Biochemist: The target is the DUF3997 domain-containing protein from Halalkalibacter akibai, possibly one domain of it, and the binder is a 63-residue minibinder. Here are the two starting sequences.
Target: MNKYLFGCFCLLITFFSLGCSNALFGPGTTEFKISIDEYFFIANTSKDNIVLFHRDEYKINREFVPRKIVRANWNEDYIILERENANQKELKYWIVDKKGISIVGANLDLDRYNELKDKLKIEVDLIKISKLRNVMS
Starting binder: QDDYYFLYFDPEDEELAELMYRLGRPYQAEYDKMIDNDDDLDEDEYYRFTYELYQEYRDLLAQ

Predicted structure:
Amino acid sequence: MNKYLFGCFCLLITFFSLGCSNALFGPGTTEFKISIDEYFFIANTSKDNIVLFHRDEYKINREFVPRKIVRANWNEDYIILERENANQKELKYWIVDKKGISIVGANLDLDRYNELKDKLKIEVDLIKISKLRNVMS
Amino acid sequence: QDDYYFLYFDPEDEELAELMYRLGRPYQAEYDKMIDNDDDLDEDEYYRFTYELYQEYRDLLAQ
């Protein structure tokens, strides 16, 4: 076994072993994971880095919608998200097709979001992440 | 907030976590630059970036 590879492995393991359950997101922040279904979840990787992830059947994660998600909800077919960009200048809206594993509305203004939401018959409303954390976990 | 891990990893699978962490480290500065854009996110660039990194990881595991 290559001793450099073993050393790197031990360092990474030590890094992860410092946390409790939910230490998946790094030190010094409130850590959470909101499971949407078997594959999609919302989690923070640091204090304000709240992101939508997809985890495939091999446990490989991919970012799907970038930080900072501030409101979300979902129904059987779709995920709806409100994203705040840096410095809170602008809110933009995203709609994800859960079954298609695809983004059907990206970076939409409110009016375009409402039009697409109505077209797709998405009847749920956005909920603050802080509320979702309390209800779901 | 300085240690953004844009590749989420599960501490229950320590070997997978190591691989994802090592894969993502070289790309952290490029990721931060993309996300810190105050005007608009280039969603096509973001989607390609995250998809290609995910694909690269899938290819490594298929070895």
């Amino acid at each position: 076994m290559n001793k450099y590879l073993f050393g790197c492995f031990c360092l990474l393991i030590t890094f992860f072993s410092l946390g409790c359950s939910n230490a998946l997101f790094g030190p010094g922040t409130t850590e959470f994971k909101i499971s949407i279904d078997e594959y999609f979840f919302i989690a923070n990787t640091s204090k304000d880095n709240i992101v939508l992830f997809h985890r495939d059947e091999y446990k490989i994660n991919r970012e799907f919608v970038p930080r900072k998600i501030v409101r979300a909800n979902w129904n059987e077919d779709y995920i709806i998200l409100e994203r705040e960009n840096a410095n809170q200048k602008e809110l933009k809206y995203w709609i994800v097709d859960k079954k298609g594993i695809s983004i059907v509305g990206a970076n939409l203004d409110l009016d375009r979001y409402n039009e697409l939401k109505d077209k797709l018959k998405i009847e749920v409303d956005l909920i603050k992440i802080s509320k979702l954390r309390n209800v779901m976990s | 907030q300085d240690d953004y891990y844009f590749l989420y990893f599960d501490p229950e699978d320590e070997e997978l976590a190591e691989l994802m962490y090592r894969l993502g480290r070289p790309y952290q500065a490029e990721y931060d630059k993309m996300i810190d854009n105050d005007d608009d996110l280039d969603e096509d660039e973001y989607y390609r970036f995250t998809y290609e990194l995910y694909q690269e990881y899938r290819d490594l595991l298929a070895q």

Structural biologist: All the structures here are computed, and so are the binding effects; they are plausible, but they remain predictions, not measurements.

Biochemist: Start with E43A, near the beginning of the binder's second helix. How does it look for binding?

Structural biologist: Promising: predicted binding improves, and A43 is carried forward. In the starting model, binder E43 packs against target A106 and N107. The much smaller A43 only grazes target W94 and A106, and the pose shifts. So the gain comes despite less contact at this position. My inference is that a bulky, charged side chain is not needed beside this small, uncharged patch.

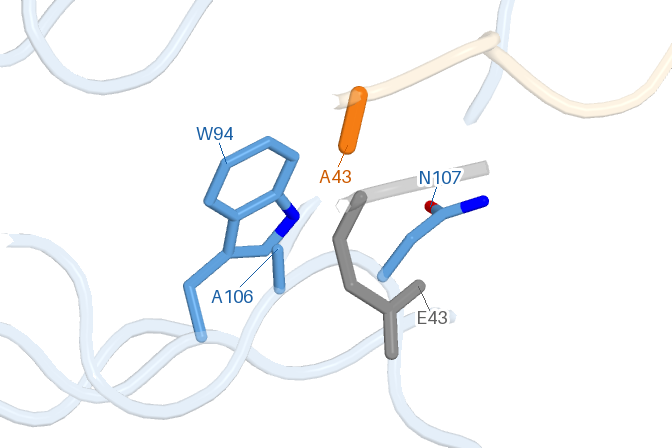
Close-up of E43A with target residues W94, A106 and N107; the old side chain is gray, the new one orange and the target blue. Each close-up shows one of several predicted models, with close polar atoms joined by dashes; some don't hold up in repeat predictions, and the text doesn't count them.

Biochemist: Now L41F, in the loop just before that helix. Is the variant worth pursuing for binding?

Structural biologist: Not on its own; predicted binding is about the same, so L41 stays in the incumbent. L41 packs on target P66 and W94, and its backbone hydrogen-bonds to target N107. F41 keeps the packing and adds N107 to it, but that backbone bond is no longer seen. Elsewhere, binder D32 gains a salt bridge with target R67. The likely reading is that one greasy side chain replaces another here, with gains and losses roughly cancelling.

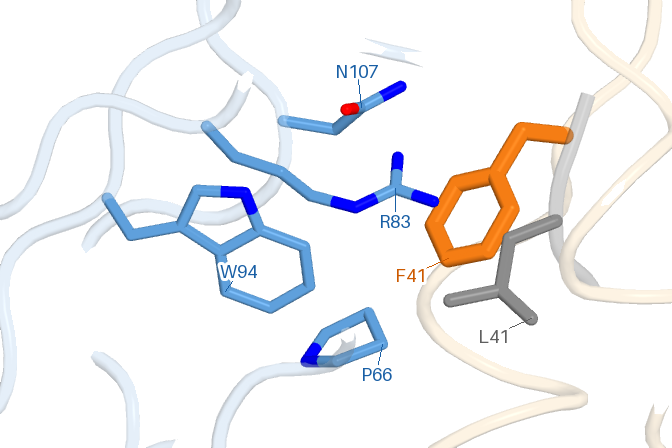
Close-up of L41F with target residues P66, R83, W94 and N107.

Biochemist: Next is Y8S, in the binder's short N-terminal strand. In terms of binding, is it an improvement or a regression over the incumbent?

Structural biologist: A regression, by prediction, so Y8 stays. Y8 lies across target T30, F41, A43, F53 and N61. S8 makes only slight contact with target K59 and N61. Binder Y5 and F6 pick up some new packing as the pose shifts, but the prediction still falls. Serine is probably too small to fill the space that the tyrosine ring covers.

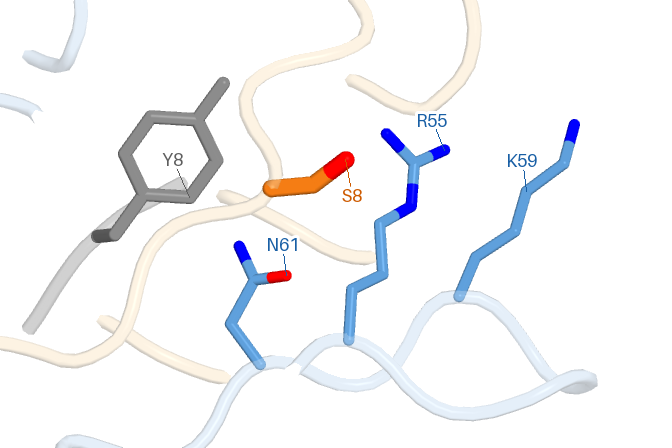
Close-up of Y8S, with the old binder laid onto the new pose, and target residues R55, K59 and N61.

Biochemist: Y4W keeps an aromatic ring, in the loop ahead of the strand. How does that look for binding?

Structural biologist: Poor; binding is predicted to deteriorate, and Y4 is kept. Y4 packs on target N49, whereas W4 has little more than a glancing contact with target T45 in a shifted pose. Being aromatic is evidently not enough here. The larger indole may fit less well, though the contacts don't settle that.

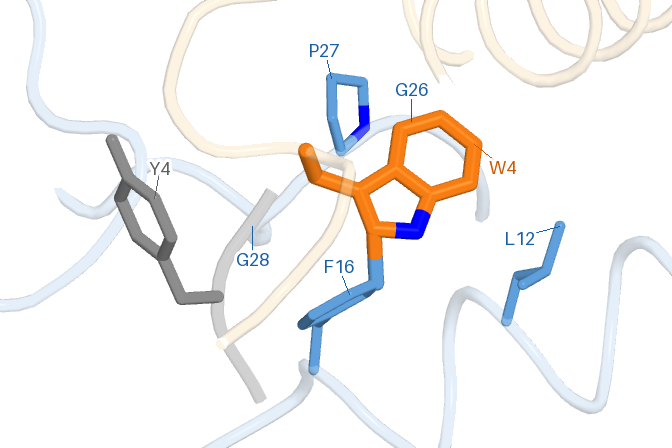
Close-up of Y4W, with the old binder laid onto the new pose, and target residues L12, F16, G26, P27 and G28.

Biochemist: Two changes together now: E14H in the first helix and E56Y in the second. Is the E14H/E56Y variant worth pursuing for binding?

Structural biologist: Not for binding; the prediction is essentially unchanged, and neither change is kept. E14 packs on target N22, and H14 loses that contact. Position 56 has no steady target contact as either glutamate or tyrosine. Both residues therefore seem to sit at the margin of the interface, although a pair like this could also hide two small, opposing effects.

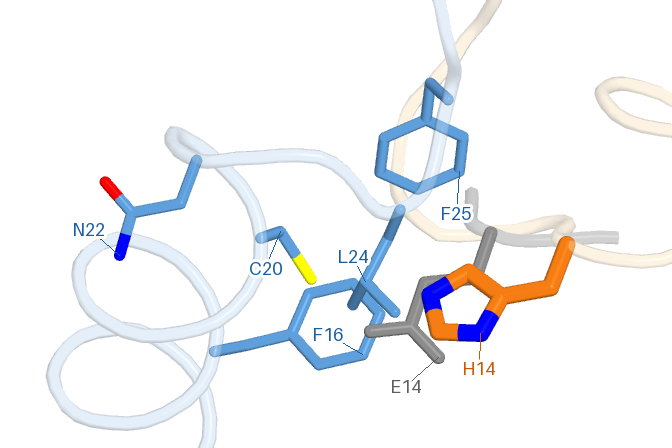
Close-up of E14H with target residues F16, C20, N22, L24 and F25.

Biochemist: Back to the strand, with Y8K. In terms of binding, is that an improvement or a regression over the incumbent?

Structural biologist: A regression in the predictions, so Y8 stays again. Unlike S8, K8 still makes real contacts: it packs on target F25, T45 and F53, and its backbone hydrogen-bonds to target N61. It loses the tyrosine's packing on target T30, F41, A43 and N61. A charged, flexible chain is probably a weaker partner than an aromatic ring for a surface this rich in nonpolar groups.

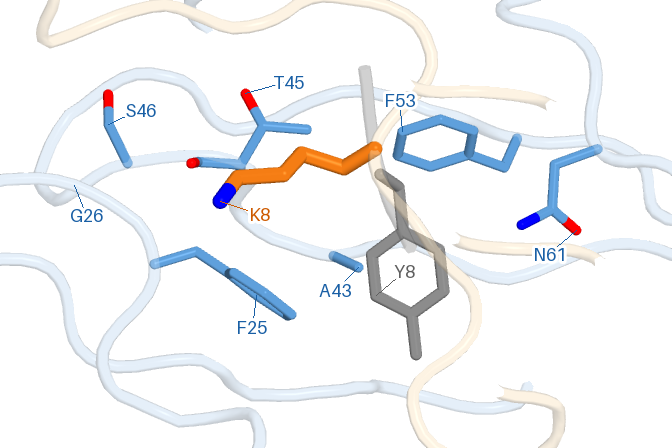
Close-up of Y8K with target residues F25, G26, A43, T45, S46, F53 and N61.

Biochemist: L41F returns, this time with I35V at the end of the first helix. How does the I35V/L41F pair look for binding?

Structural biologist: Promising: binding is predicted to improve, and both changes join the incumbent. I35 packs on target P66 and R67; V35 keeps P66, and its backbone hydrogen-bonds to target R83. F41 again packs on target P66, W94 and N107. Binder D32 gains a salt bridge with target R67, and the side chain of D38 hydrogen-bonds to the backbone of target N87. L41F alone is roughly neutral, so the gain seems to need V35, either by itself or together with F41. The contacts don't say why, because most of these gains also appear with L41F alone.

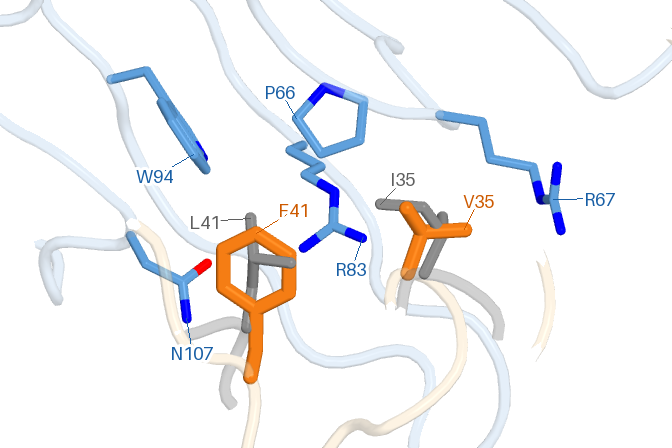
Close-up of L41F and I35V, with the old binder laid onto the new pose, and target residues P66, R67, R83, W94 and N107.

Biochemist: Next, E18I in the first helix with Y46F in the second. Is the E18I/Y46F variant worth pursuing for binding?

Structural biologist: No, it is predicted to bind far worse, and the incumbent keeps E18 and Y46. E18 has only slight contact with target T14, and I18 has about as little with target F15. Y46 does more: it hydrogen-bonds to target E63 and packs on E63, F64, V65 and P66. F46 keeps only the packing on E63 and P66. Losing the hydroxyl next to a charged glutamate is a plausible cause, but the trial doesn't separate the two changes. Binder D38 also loses contacts with target A86 and Q88.

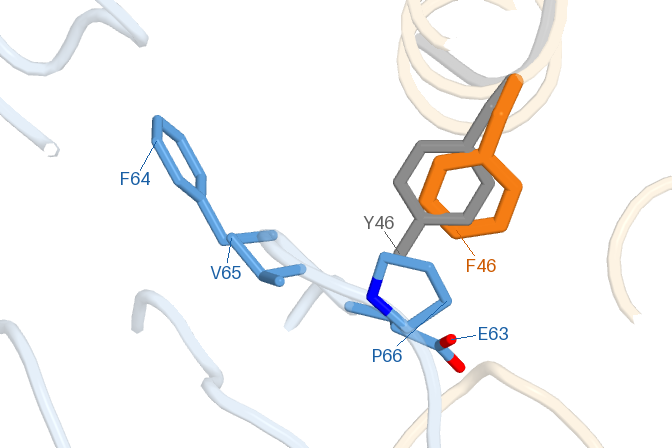
Close-up of Y46F with target residues E63, F64, V65 and P66.

Biochemist: P11G falls in the loop between the strand and the first helix. In terms of binding, is it an improvement or a regression over the incumbent?

Structural biologist: An improvement, by prediction, so G11 is carried forward. P11 has no steady target contact in the incumbent, and G11 merely brushes target K59. The differences lie nearby: the backbone of binder F6 now pairs with that of target E63, and L7 packs on target R62. Y8, meanwhile, gives up target T30, F41 and A43. Glycine is more flexible than proline, which may let the strand settle differently.

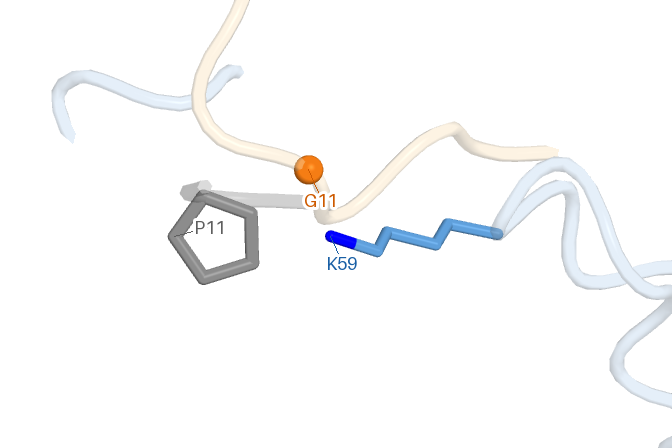
Close-up of P11G, with the old binder laid onto the new pose, and target residue K59.

Biochemist: With the strand resettled, Y8K can be asked again. How does it look for binding now?

Structural biologist: Poor; binding is predicted to deteriorate sharply, and Y8 stays. In this incumbent Y8 packs on target G26, P27, F53 and N61, and its backbone bonds to N61. K8 keeps a backbone pairing with N61 but none of the side-chain packing. Binder E18 and Y21 also lose target F25. As before, the likely problem is a charged chain where a ring is wanted; the backbone bond alone doesn't rescue it.

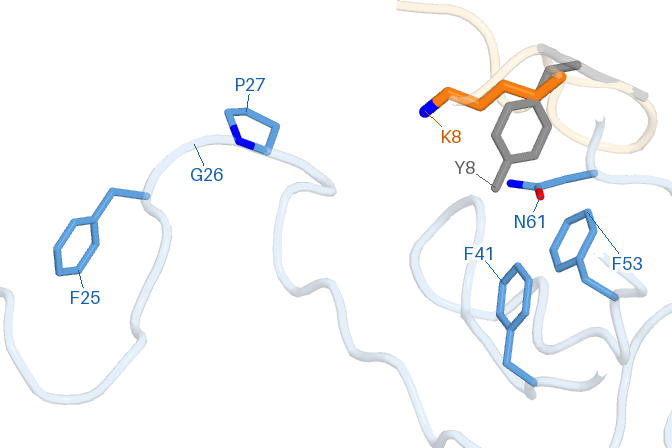
Close-up of Y8K with target residues F25, G26, P27, F41, F53 and N61.

Biochemist: Another pair: F6V, just before the strand, and R58P, in the second helix. Is the F6V/R58P variant worth pursuing for binding?

Structural biologist: No, the prediction is far worse, and neither change is kept. F6 packs on target E63 and pairs with it through the backbone; V6 only skims target T45. R58 forms salt bridges with target D56 and E57 and packs on Y58 and I60, while P58 has no steady contact. Proline tends to disrupt helices and carries no charge to answer those acids, so it is a strong suspect. The loss still belongs to the pair.

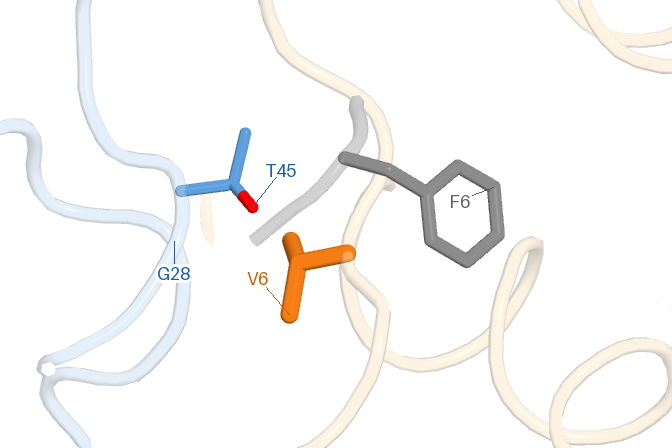
Close-up of F6V, with the old binder laid onto the new pose, and target residues G28 and T45.

Biochemist: F9E puts an acid in the strand, close to target K59. In terms of binding, is it an improvement or a regression over the incumbent?

Structural biologist: A marked regression in the predictions, so F9 stays. On paper a glutamate could pair with a lysine, but the model shows no salt bridge: F9 packs on target K59, and E9 barely meets it. The pose shifts, and neighbouring L7 and Y8 lose packing on target R62, G26 and P27. The strand probably needs the bulk of the aromatic ring more than it needs a charge.

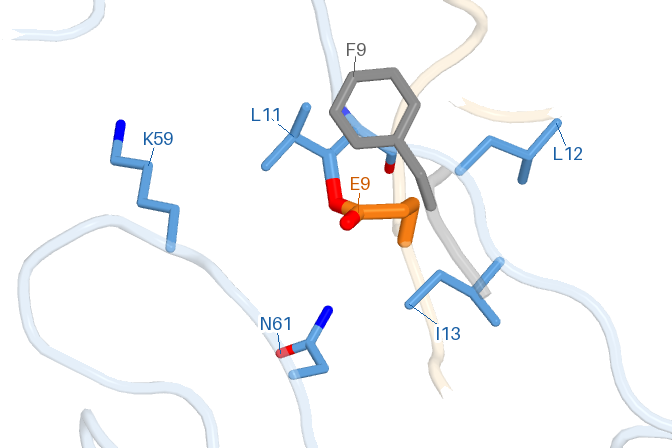
Close-up of F9E, with the old binder laid onto the new pose, and target residues L11, L12, I13, K59 and N61.

Biochemist: L61I is a gentle change near the end of the second helix. How does it look for binding?

Structural biologist: Unremarkable, with predicted binding about unchanged, so L61 remains. Both L61 and I61 pack on target Y58 and I60. The two side chains are equally greasy and similar in size, which fits the flat result.

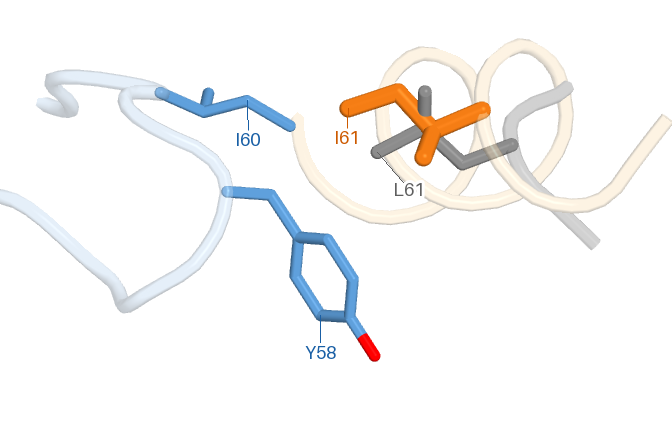
Close-up of L61I with target residues Y58 and I60.

Biochemist: Y57F, also in the second helix, removes just one hydroxyl. Is it worth pursuing for binding?

Structural biologist: No, it is predicted to bind far worse, and Y57 is kept. Y57 packs on target I60, and F57 has no steady contact. Binder R58 also loses its salt bridge with target D56, and E18 its packing on F25. No hydrogen bond from Y57 to the target is seen beforehand, so the contacts don't explain why so small a change costs so much.

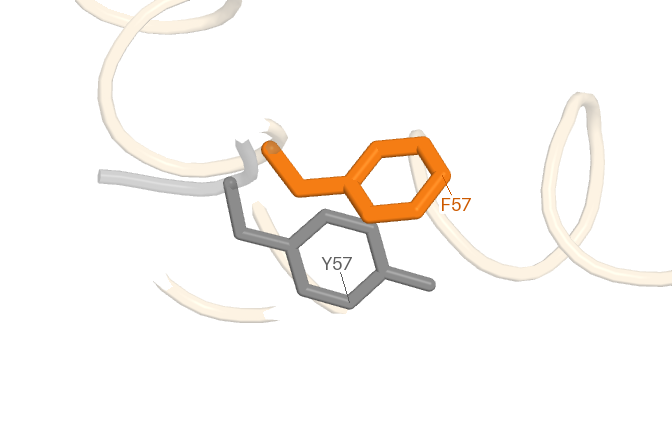
Close-up of Y57F, with the old binder laid onto the new pose; no target residue is close enough to be drawn.

Biochemist: Positions 18 and 46 come up again, now as E18F/Y46H. In terms of binding, is that an improvement or a regression over the incumbent?

Structural biologist: A large regression, by prediction, and neither change is kept. E18 packs on target F25, but F18 has no steady contact despite its ring. H46 actually gains a hydrogen bond to target E63 and still packs on E63 and P66. A polar contact at 46 is therefore not enough to save this pair. The pose shifts, and the strand suffers: F6 loses its backbone pairing with E63, and L7 its packing on R62. Which change is responsible stays open.

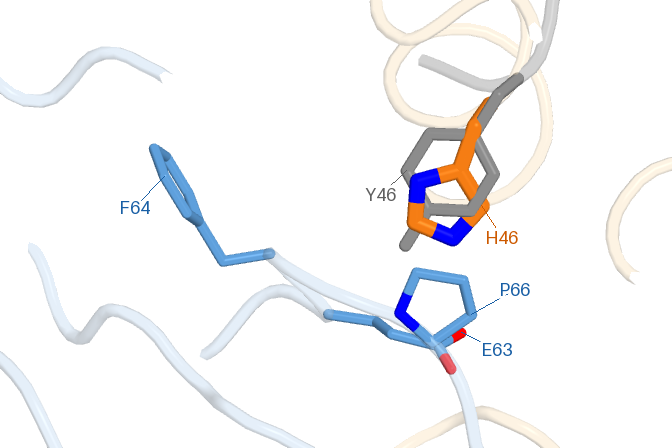
Close-up of Y46H, with the old binder laid onto the new pose, and target residues E63, F64 and P66.

Biochemist: D36E lengthens an acid in the first helix, and Y54F trims a tyrosine in the second. How does the D36E/Y54F pair look for binding?

Structural biologist: Poor; predicted binding drops heavily, and the incumbent stands. The modelled complex is too uncertain for any new contacts to be read from it. What is at stake is clear from the incumbent: D36 forms a salt bridge with target R67 and packs on A86, while Y54 hydrogen-bonds to target D56 and packs on D56, I60 and R62. E36 keeps the charge, so the lost hydroxyl at 54 is a reasonable suspect, but the pair can't prove it.

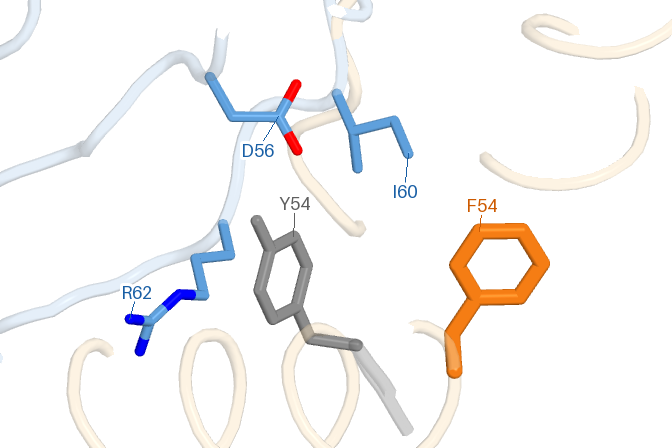
Close-up of Y54F, with the variant laid onto the earlier design's pose, and target residues D56, I60 and R62.

Biochemist: Now T50V and L61S, both in the second helix. Is the T50V/L61S variant worth pursuing for binding?

Structural biologist: Yes, it is predicted to bind better, and both changes are carried forward. T50 has only light contact with target E63, and V50 has light contact with R62 and E63. S61 keeps target Y58 but gives up I60. Binder Y46 gains packing on target F64, while Y8 loses G26. These small shifts don't account for the improvement, and it can't be assigned to either change.

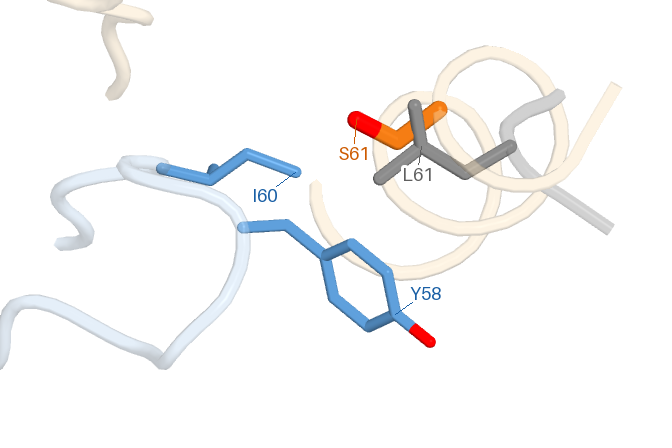
Close-up of L61S with target residues Y58 and I60.

Biochemist: Then F41M in the loop, with Y51F in the second helix. In terms of binding, is the F41M/Y51F variant an improvement or a regression over the incumbent?

Structural biologist: A severe regression in the predictions, so F41 and Y51 stay. M41 still packs on target P66 and W94 but loses N107. F51 only touches target R62, where Y51 packs firmly. The pose shifts, and binder Y8, E18 and Y21 lose contacts with target P27 and F25. Swapping a rigid ring for a flexible chain at 41 may hurt, as may losing the hydroxyl at 51; the trial doesn't separate them.

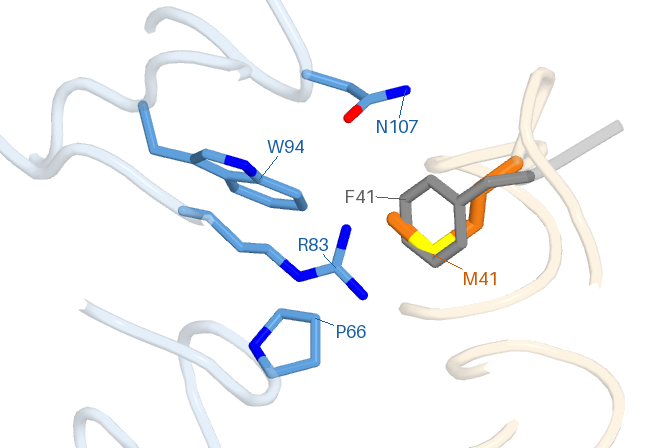
Close-up of F41M with target residues P66, R83, W94 and N107.

Biochemist: So which design comes out on top?

Structural biologist: The one carrying I35V, L41F, E43A, P11G, T50V and L61S. It is predicted to bind far better than the starting design, with a confidently modelled interface.
Final binder: QDDYYFLYFDGEDEELAELMYRLGRPYQAEYDKMVDNDDDFDADEYYRFVYELYQEYRDLSAQ

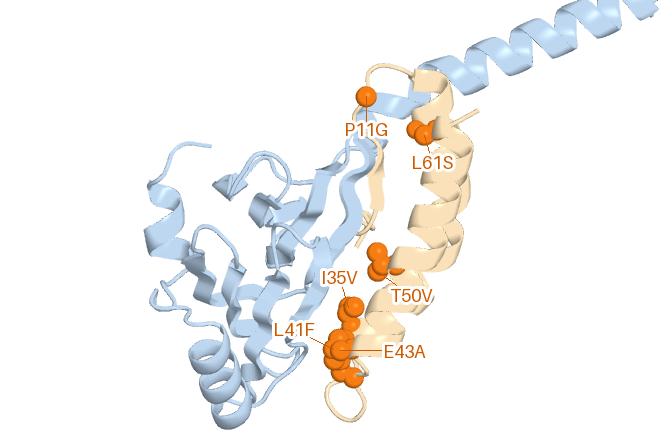
The whole final complex, with the target pale blue, the binder pale orange, and the side chains that differ from the start as orange spheres.

Biochemist: What, then, does this target want from a binder?

Structural biologist: The predictions favor three regions. First, the strand: keep aromatic rings at Y8, against target P27, F53 and N61, and at F9, against K59. Serine or lysine at 8 and glutamate at 9 are all predicted to cost binding. A flexible glycine at 11 is favored over proline.

Second, the tyrosine-rich face of helix 2. Y46, Y51, Y54 and Y57 meet target residues from D56 to P66, and R58 answers the acids D56 and E57. Y57F is predicted to be harmful alone. The warnings about altering Y46, Y51, Y54 and R58 come from paired changes, so they are weaker, but keeping the tyrosine hydroxyls and the arginine is the cautious choice.

Third, the loop and helix ends around target P66, R67 and W94. The predictions favor V35 with F41, and a small A43. Acids at D32 and D36 suit target R67, though D32 is never varied and D36 only as part of a pair.

Biochemist: And what should a designer avoid?

Structural biologist: Avoid trading a ring for a small or charged side chain in the strand, putting proline into helix 2, or counting on a single new polar contact to make up for a disturbed pose. Position 61 looks tolerant: isoleucine is neutral, and serine appears in an improved pair. Contact counting also has limits, since E43A is predicted to help while touching less.